# Editing a minibinder against a two-component system response regulator

The target is a two-component system response regulator.

Target sequence: MNAKHSLVSVIDDDESVRESLPDLLRAFGHGVETFASAEDFLLSKSIDTSDCLILDIGMPGMTGPELQRELKHRGKRTPIVFITALKDDAVRLQLIAHGAVDCLFKPFSAAALQHALDAALRSP

Starting binder sequence: SFEEMIREDARKVLDNENLNPEDYRVERIEEKGGKAYVVLVSRKSGEKLEIVFHLPRRPGKPPAYRDPPREVQ

Structure prediction before any mutation:
């Protein structure tokens, strides 16, 4: 019986993130899709098929926190792991209080990302 | 430049580990095999710390992830 692969969507305007993370995520055993903007993600089928989002905070146009709110408004419960280049513990705590699984500061360790994804995909 | 970018990323890693970047100096930066190896030396103790960044294919872009820092000789 084949194991079902989780689909992780990466939403980040930074091309280097969209180039770097897929191989790492596939090594963790996940399927991967990438999006350069929140708007492109919202128009895609991945809004309904993703098992977890890796979501940048500071994107042009719709920001990561704004996408989190929009998804909640649409009734989507997909777990979110935020990533950011700016260390701001107050923002991190606010995002977790609004339901994010974790918020990782770039450049994050592969182990930290794996632990956050394991937590996001464990339940329920 | 590449070196300036890597020095800035090393500072971010130290800050994320709650270490003061001003307590460290960069002893060596080596680019090899798609990675940047950075050796830092504590100004206070002389102990060395290595950070390994995984570089994107495009030059001039900061890495998204790295190995955990580790003590070295």
């Amino acid at each position: 019986m084949n194991a079902k692969h989780s689909l992780v969507s990466v939403i980040d305007d930074d091309e280097s993130v969209r180039e770097s993370l897929p191989d790492l995520l596939r090594a963790f055993g996940h399927g991967v899709e990438t999006f350069a903007s929140a708007e492109d993600f919202l128009l895609s089928k991945s809004i309904d098929t993703s098992d977890c989002l890796i979501l940048d905070i500071g994107m042009p146009g719709m920001t990561g926190p704004e996408l989190q709110r929009e998804l909640k408004h649409r009734g989507k419960r997909t777990p979110i792991v935020f990533i950011t280049a700016l260390k701001d513990d107050a923002v991190r705590l606010q995002l977790i209080a609004h339901g994010a699984v974790d918020c990782l500061f770039k450049p994050f360790s592969a182990a930290a990302l794996q632990h956050a994804l394991d937590a996001a995909l464990r339940s329920p | 430049s590449f070196e300036e970018m890597i020095r800035e990323d090393a500072r971010k890693v130290l800050d994320n580990e709650n270490l003061n970047p001003e307590d460290y100096r960069v002893e060596r930066i080596e680019e090899k095999g798609g990675k940047a190896y950075v050796v830092l030396v504590s100004r206070k103790s002389g102990e060395k710390l290595e950070i390994v960044f995984h570089l994107p294919r495009r030059p001039g872009k900061p890495p998204a992830y790295r190995d955990p820092p580790r003590e070295v000789q």

Every structure and binding outcome described here comes from computation, and none has been measured.

## 1. R66I

Where R66I is made, the binder's predicted affinity is roughly preserved. The starting design has no dependable placement on the target, so there are no arginine contacts to compare. In the variant, this loop isoleucine rests against target P107 and S109, and its backbone hydrogen-bonds to those of target F108 and A110. That brings no clear advantage, so the starting design remains the template, the best design so far, on which the next edit is made.

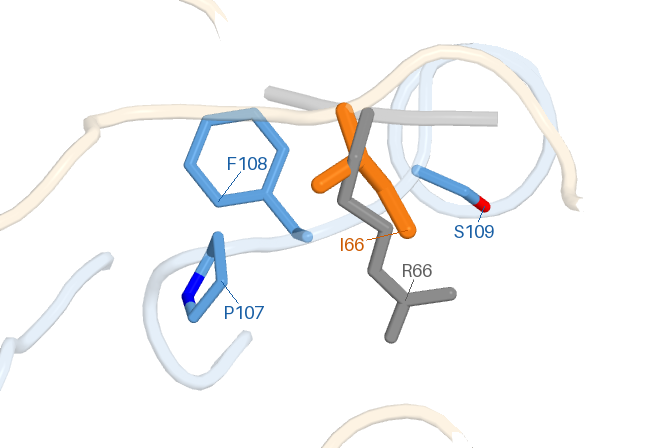
R66I is shown with the old side chain in gray, the new one in orange, and target P107, F108 and S109 in blue. These views use one predicted model apiece and draw its polar contacts as dashes; some don't hold up in repeat predictions, and the text doesn't count them.

## 2. A64L

The A64L variant's modelled affinity for the target increases. Whereas the alanine design has no settled position, the leucine reaches from its loop to target V17, L21, K106 and F108, with a main-chain hydrogen bond to F108. The larger side chain probably fills a hydrophobic patch between a target helix and loop that a methyl group cannot cover. A64L is carried forward as the template.

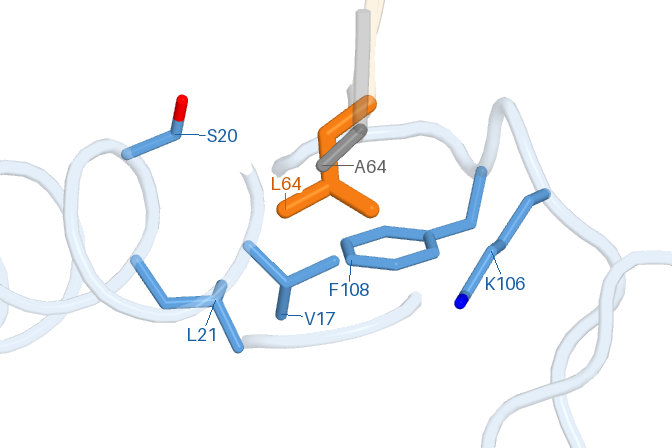
A64L is shown with target V17, S20, L21, K106 and F108.

## 3. N18D

With N18D, predicted binding stays about where it was. The binder's loop asparagine only grazes target K87, and the aspartate makes no persistent target contact. One might expect a salt bridge to the lysine, but none holds, perhaps because both groups are comfortably solvated. The template is unchanged.

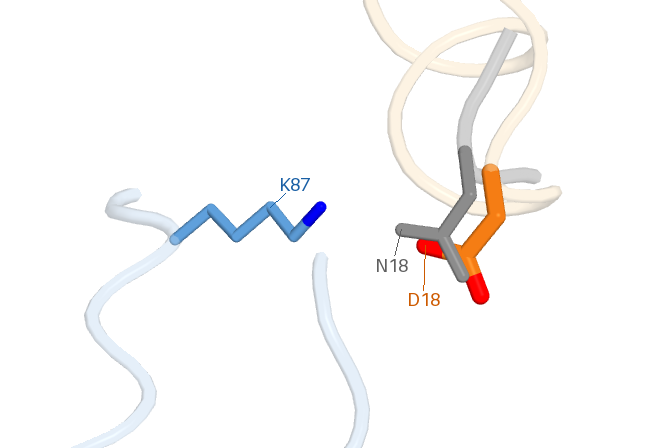
N18D is shown with target K87.

## 4. K61T

Introducing K61T is predicted to lower binding sharply. The binder's loop lysine lies against target S16, whereas with threonine the binder can no longer be placed reliably. A short, beta-branched side chain may lack the reach for that contact, or may reshape this proline-rich loop. The template keeps K61.

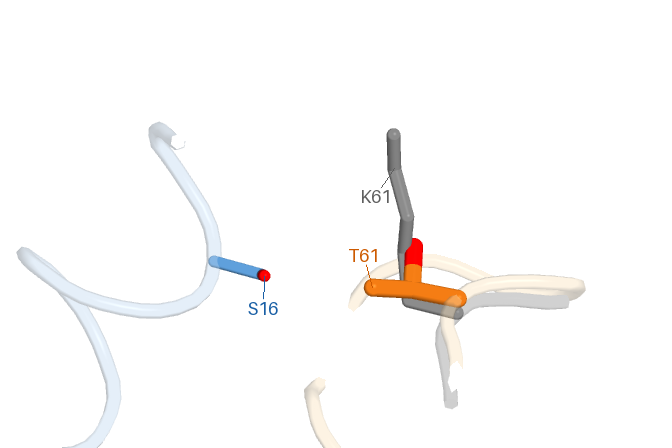
K61T is shown with target S16.

## 5. P63I

The P63I variant is computed to engage the target less strongly than the template does. Binder P63 only brushes target P107, yet the isoleucine variant has no well-defined binding mode. So light a contact hardly explains the loss; more likely the proline ring restrains the loop and helps aim the neighbouring L64. The proline stays.

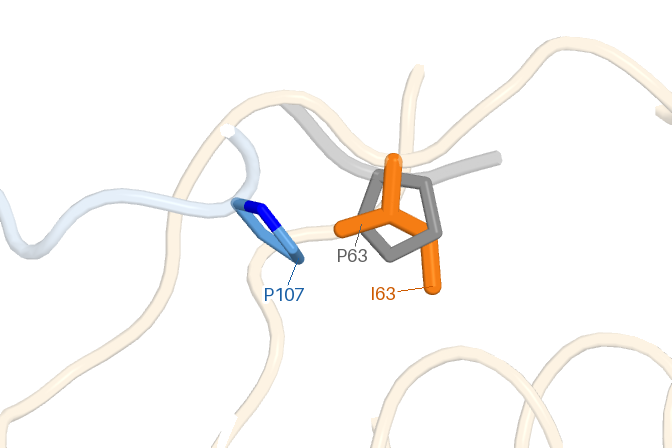
P63I is shown with target P107.

## 6. K61S

The binder with K61S is expected to bind far less avidly than the template. Again the lysine that meets target S16 is removed, and again the arrangement of the complex becomes uncertain. Serine is unbranched, so branching cannot account for both results. Lysine's length or positive charge is the likelier requirement, though these variants do not separate the two. The edit is dropped.

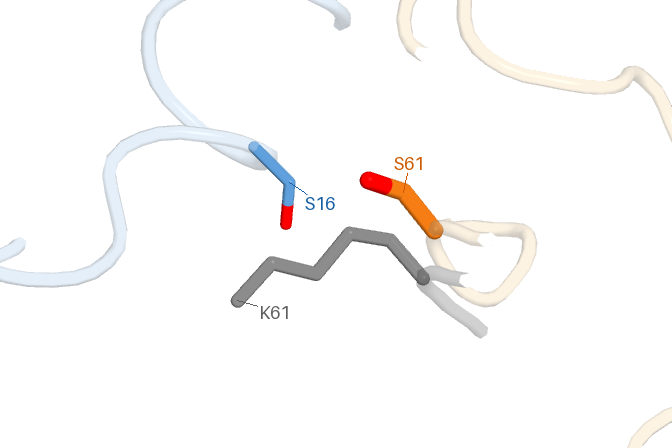
K61S is shown with target S16.

## 7. D9F

Where D9F is made, predicted affinity falls. D9, in the binder's first helix, makes only glancing contact with target P107. An aromatic ring can stack well on proline, but this variant finds no convincing position on the target. The ring may be too bulky here, or the acid may matter to the binder itself. The template retains D9.

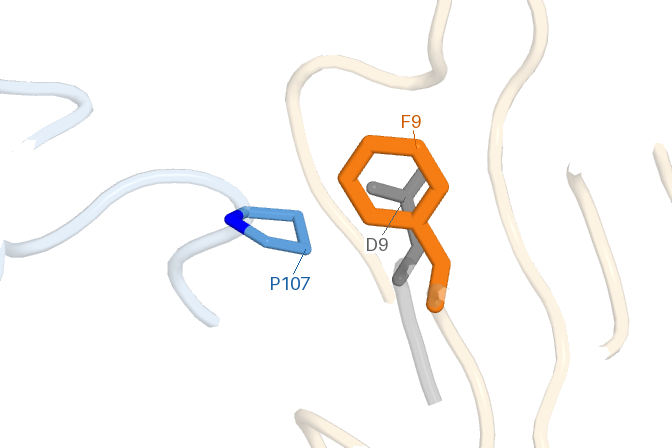
D9F is shown with target P107.

## 8. R66D

The R66D variant's computed affinity decreases steeply. In the template, binder R66 lies along target P107, F108 and S109, hydrogen-bonds to the P107 backbone, and pairs its own main chain with those of F108 and A110. With aspartate, no trustworthy complex emerges. A short carboxylate probably covers this loop poorly and is costly to desolvate beside backbone carbonyls. The edit is not kept.

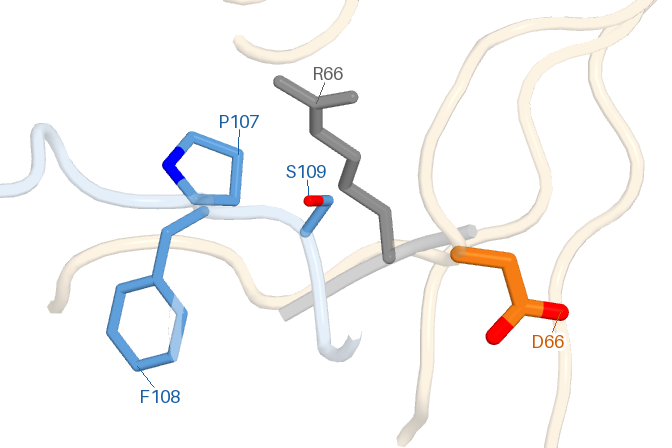
R66D is shown with target P107, F108 and S109, with the variant laid onto the earlier design's pose.

## 9. F53P

With F53P, modelled binding goes down a long way. F53, on the binder's third strand, sits against target P107, while the proline variant cannot be positioned with any certainty. Proline removes both the aromatic ring and a backbone NH, and it fits strands poorly, so the damage may involve the fold as well as the contact. F53 stays.

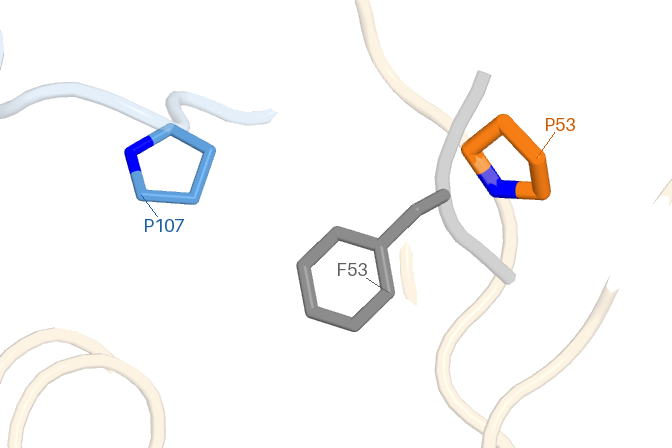
F53P is shown with target P107, with the variant superimposed on the earlier design's pose.

## 10. P56T

Introducing P56T is expected to lower binding to the target. The binder's loop proline skims target S16 and S20; the threonine skims D14 and S16 instead, and the whole binder shifts.

Binder R57 trades its salt bridge with target D23 for one with E19 and gains a backbone hydrogen bond to target S16. Binder R58 loses its salt bridge to target E15, binder N16 leaves target F105, and binder K12 comes close to the like-charged target K87. The cost plausibly lies in this wider rearrangement, and the template stands.

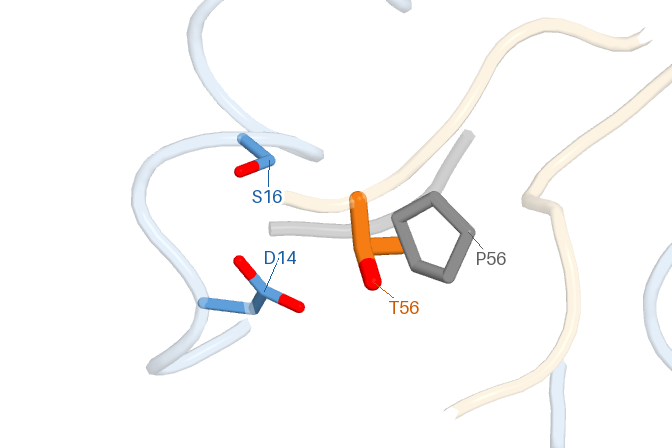
P56T is shown with target D14 and S16, with the old binder laid onto the new pose.

## 11. L64P

The L64P variant is predicted to engage the target far less strongly than the template does. Binder L64 contacts target V17, L21, K106 and F108 and hydrogen-bonds to the F108 backbone, but with proline the binder has no clear placement. Like alanine, proline is probably too short to fill this patch, and it also constrains the main chain. Leucine is retained.

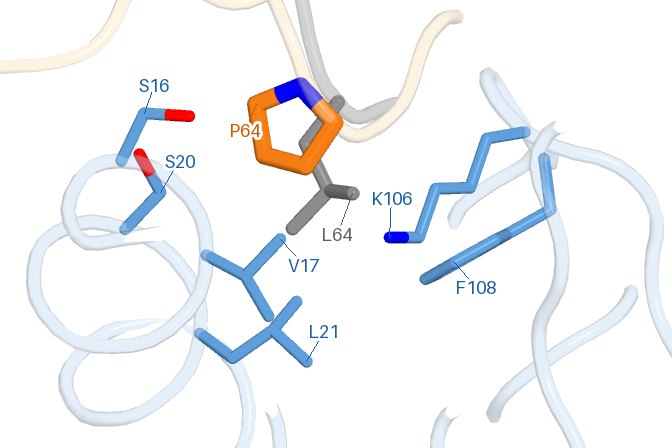
L64P is shown with target S16, V17, S20, L21, K106 and F108.

## 12. R66Y

The binder with R66Y should, by prediction, bind far more avidly than the template. Tyrosine keeps arginine's packing against target P107, F108 and S109 and the main-chain hydrogen bonds to F108 and A110. Arginine's hydrogen bond to the P107 backbone disappears, but binder N16 now bonds to that backbone, giving up its contact with target F105.

Since position 66 touches the same residues as before, the size of the gain is not obvious from the contacts. A broad, rigid ring may cover this loop better than flexible arginine or the smaller isoleucine and aspartate. The template becomes A64L/R66Y.

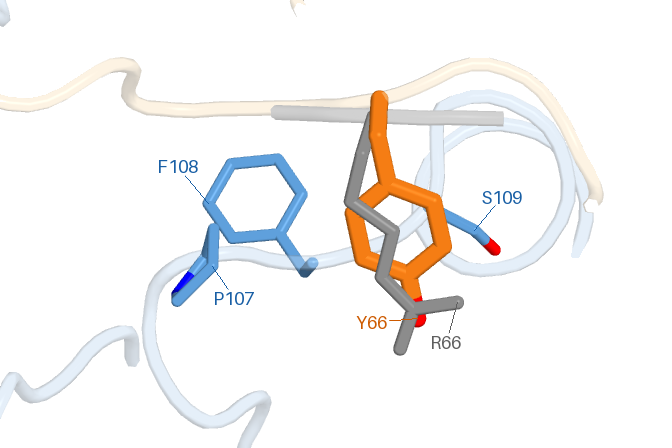
R66Y is shown with target P107, F108 and S109.

## 13. R57K

Where R57K is made, computed affinity is essentially preserved. In this template, the binder's loop arginine has only marginal contact with target E19, and lysine behaves likewise. Either basic side chain seems adequate for so loose an encounter. The template keeps R57.

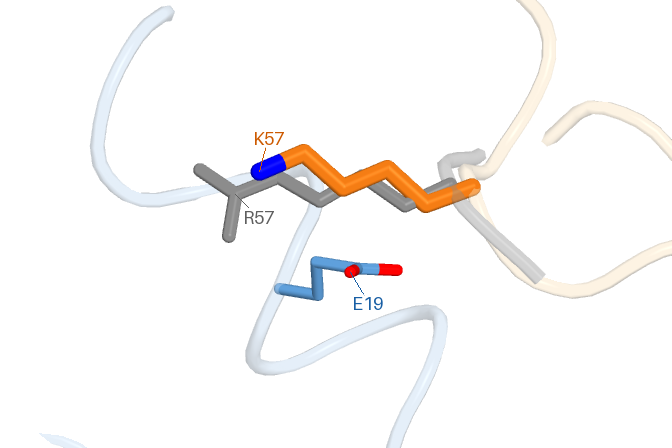
R57K is shown with target E19.

## 14. P56V

The P56V variant's predicted affinity is more or less maintained. Proline's faint contacts with target S16 and S20 give way to firmer valine packing against S16, while binder L64 loses touch with target S20, and these changes may cancel. Valine resembles threonine in shape, so this position may prefer a nonpolar side chain, although the two edits are made on different templates. P56 remains.

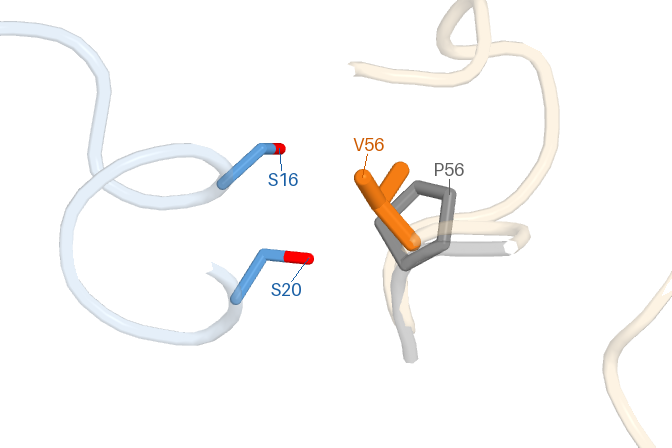
P56V is shown with target S16 and S20.

## 15. P68S

With P68S, predicted binding goes up. The binder's loop proline rests on target A111, which the serine only just reaches, so the contacts do not explain the gain. Releasing the proline's backbone constraint might let the preceding residues settle more comfortably on the target. The edit is carried forward, making the template A64L/R66Y/P68S.

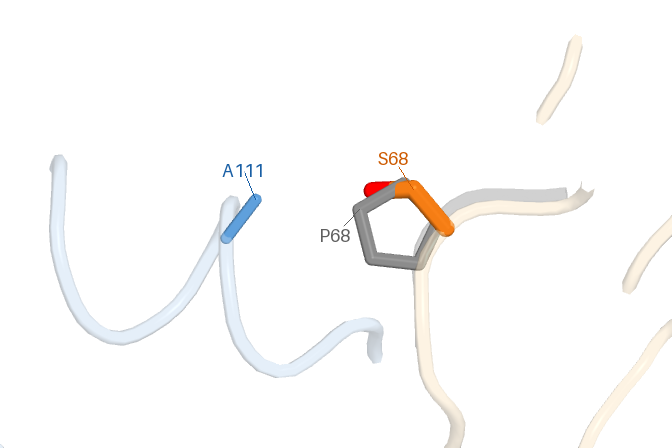
P68S is shown with target A111.

## 16. Y65L

Introducing Y65L lowers modelled binding. The binder's loop tyrosine leans on target L24 and F108, and leucine keeps these partners while also reaching target L21. Touching more residues need not mean fitting better: a flat aromatic ring probably suits the surface beside F108 better than a branched aliphatic group. The template keeps Y65.

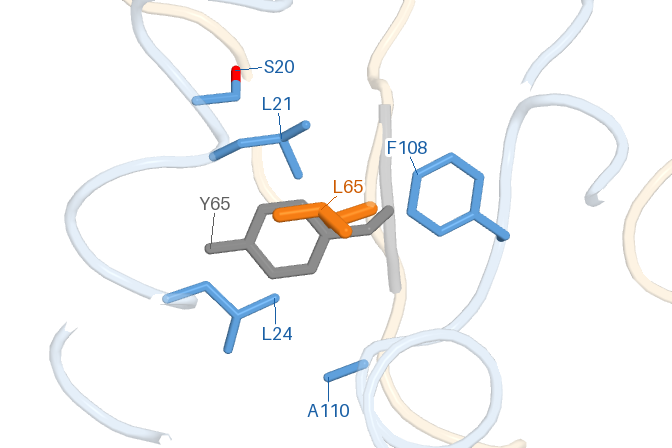
Y65L is shown with target S20, L21, L24, F108 and A110.

## 17. Y65F

The Y65F variant is computed to engage the target about as strongly as the template does. Phenylalanine preserves tyrosine's contacts with target L24 and F108 and adds target S20. Taken with the leucine result, this suggests that the ring does the work and the hydroxyl is dispensable. The template is unchanged.

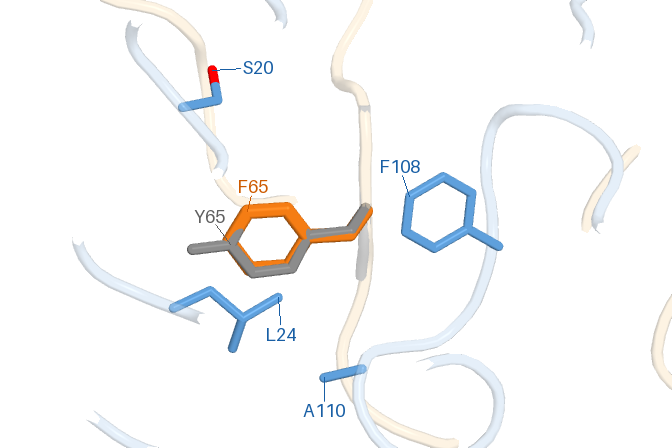
Y65F is shown with target S20, L24, F108 and A110.

## 18. L64P

The binder with L64P, now made alongside R66Y/P68S, is expected to bind less avidly than the template. Proline keeps leucine's contacts with target V17 and S20 but loses the packing against L21, K106 and F108, while binder Y65 picks up target A110. The main-chain hydrogen bond to F108 survives, presumably through proline's carbonyl, which points to lost side-chain burial as the cost. This time the complex remains defined, perhaps because the intervening edits steady it. The edit is not kept.

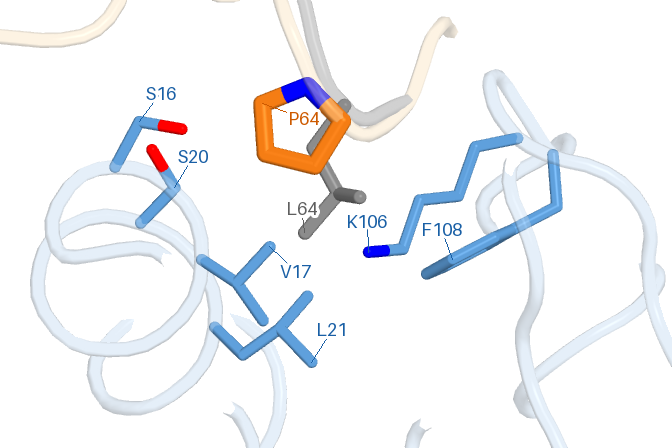
L64P is shown with target S16, V17, S20, L21, K106 and F108.

## The final design

The best design overall is A64L/R66Y/P68S. It is predicted to bind far better than the starting design, and its interface is modelled with confidence.

Final binder sequence: SFEEMIREDARKVLDNENLNPEDYRVERIEEKGGKAYVVLVSRKSGEKLEIVFHLPRRPGKPPLYYDSPREVQ

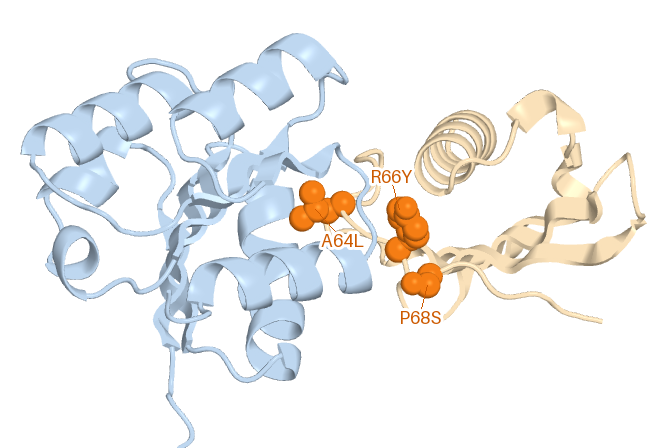
The whole final complex is shown with the target in pale blue, the binder in pale orange, and side chains that differ from the start as orange spheres.

## What this target wants from a binder

The predictions favor a binder loop that pairs its backbone with target F108 and A110 while covering the adjacent hydrophobic surface. Binder positions 64 to 66 form this core. Position 64 does best with leucine, long enough to reach target V17, L21 and F108. Position 65 favors an aromatic ring, tyrosine or phenylalanine, against target L24 and F108, and position 66 favors tyrosine along target P107 to S109. Just beyond, serine is preferred to proline at binder position 68.

Around that core, binder K12 and N16 meet target P107, binder P56 and K61 meet target S16, and salt bridges join binder D15 to target K87 and binder R58 to target E15. The binder's periphery allows some latitude, since N18D, P56V and R57K make little predicted difference.

In the binder, the predictions argue against proline at 53 or 64, aspartate at 66, leucine at 65, short polar residues at 61 and threonine at 56. They also disfavor D9F and P63I, a reminder that a residue making little contact is not necessarily free to be replaced by a larger hydrophobic one.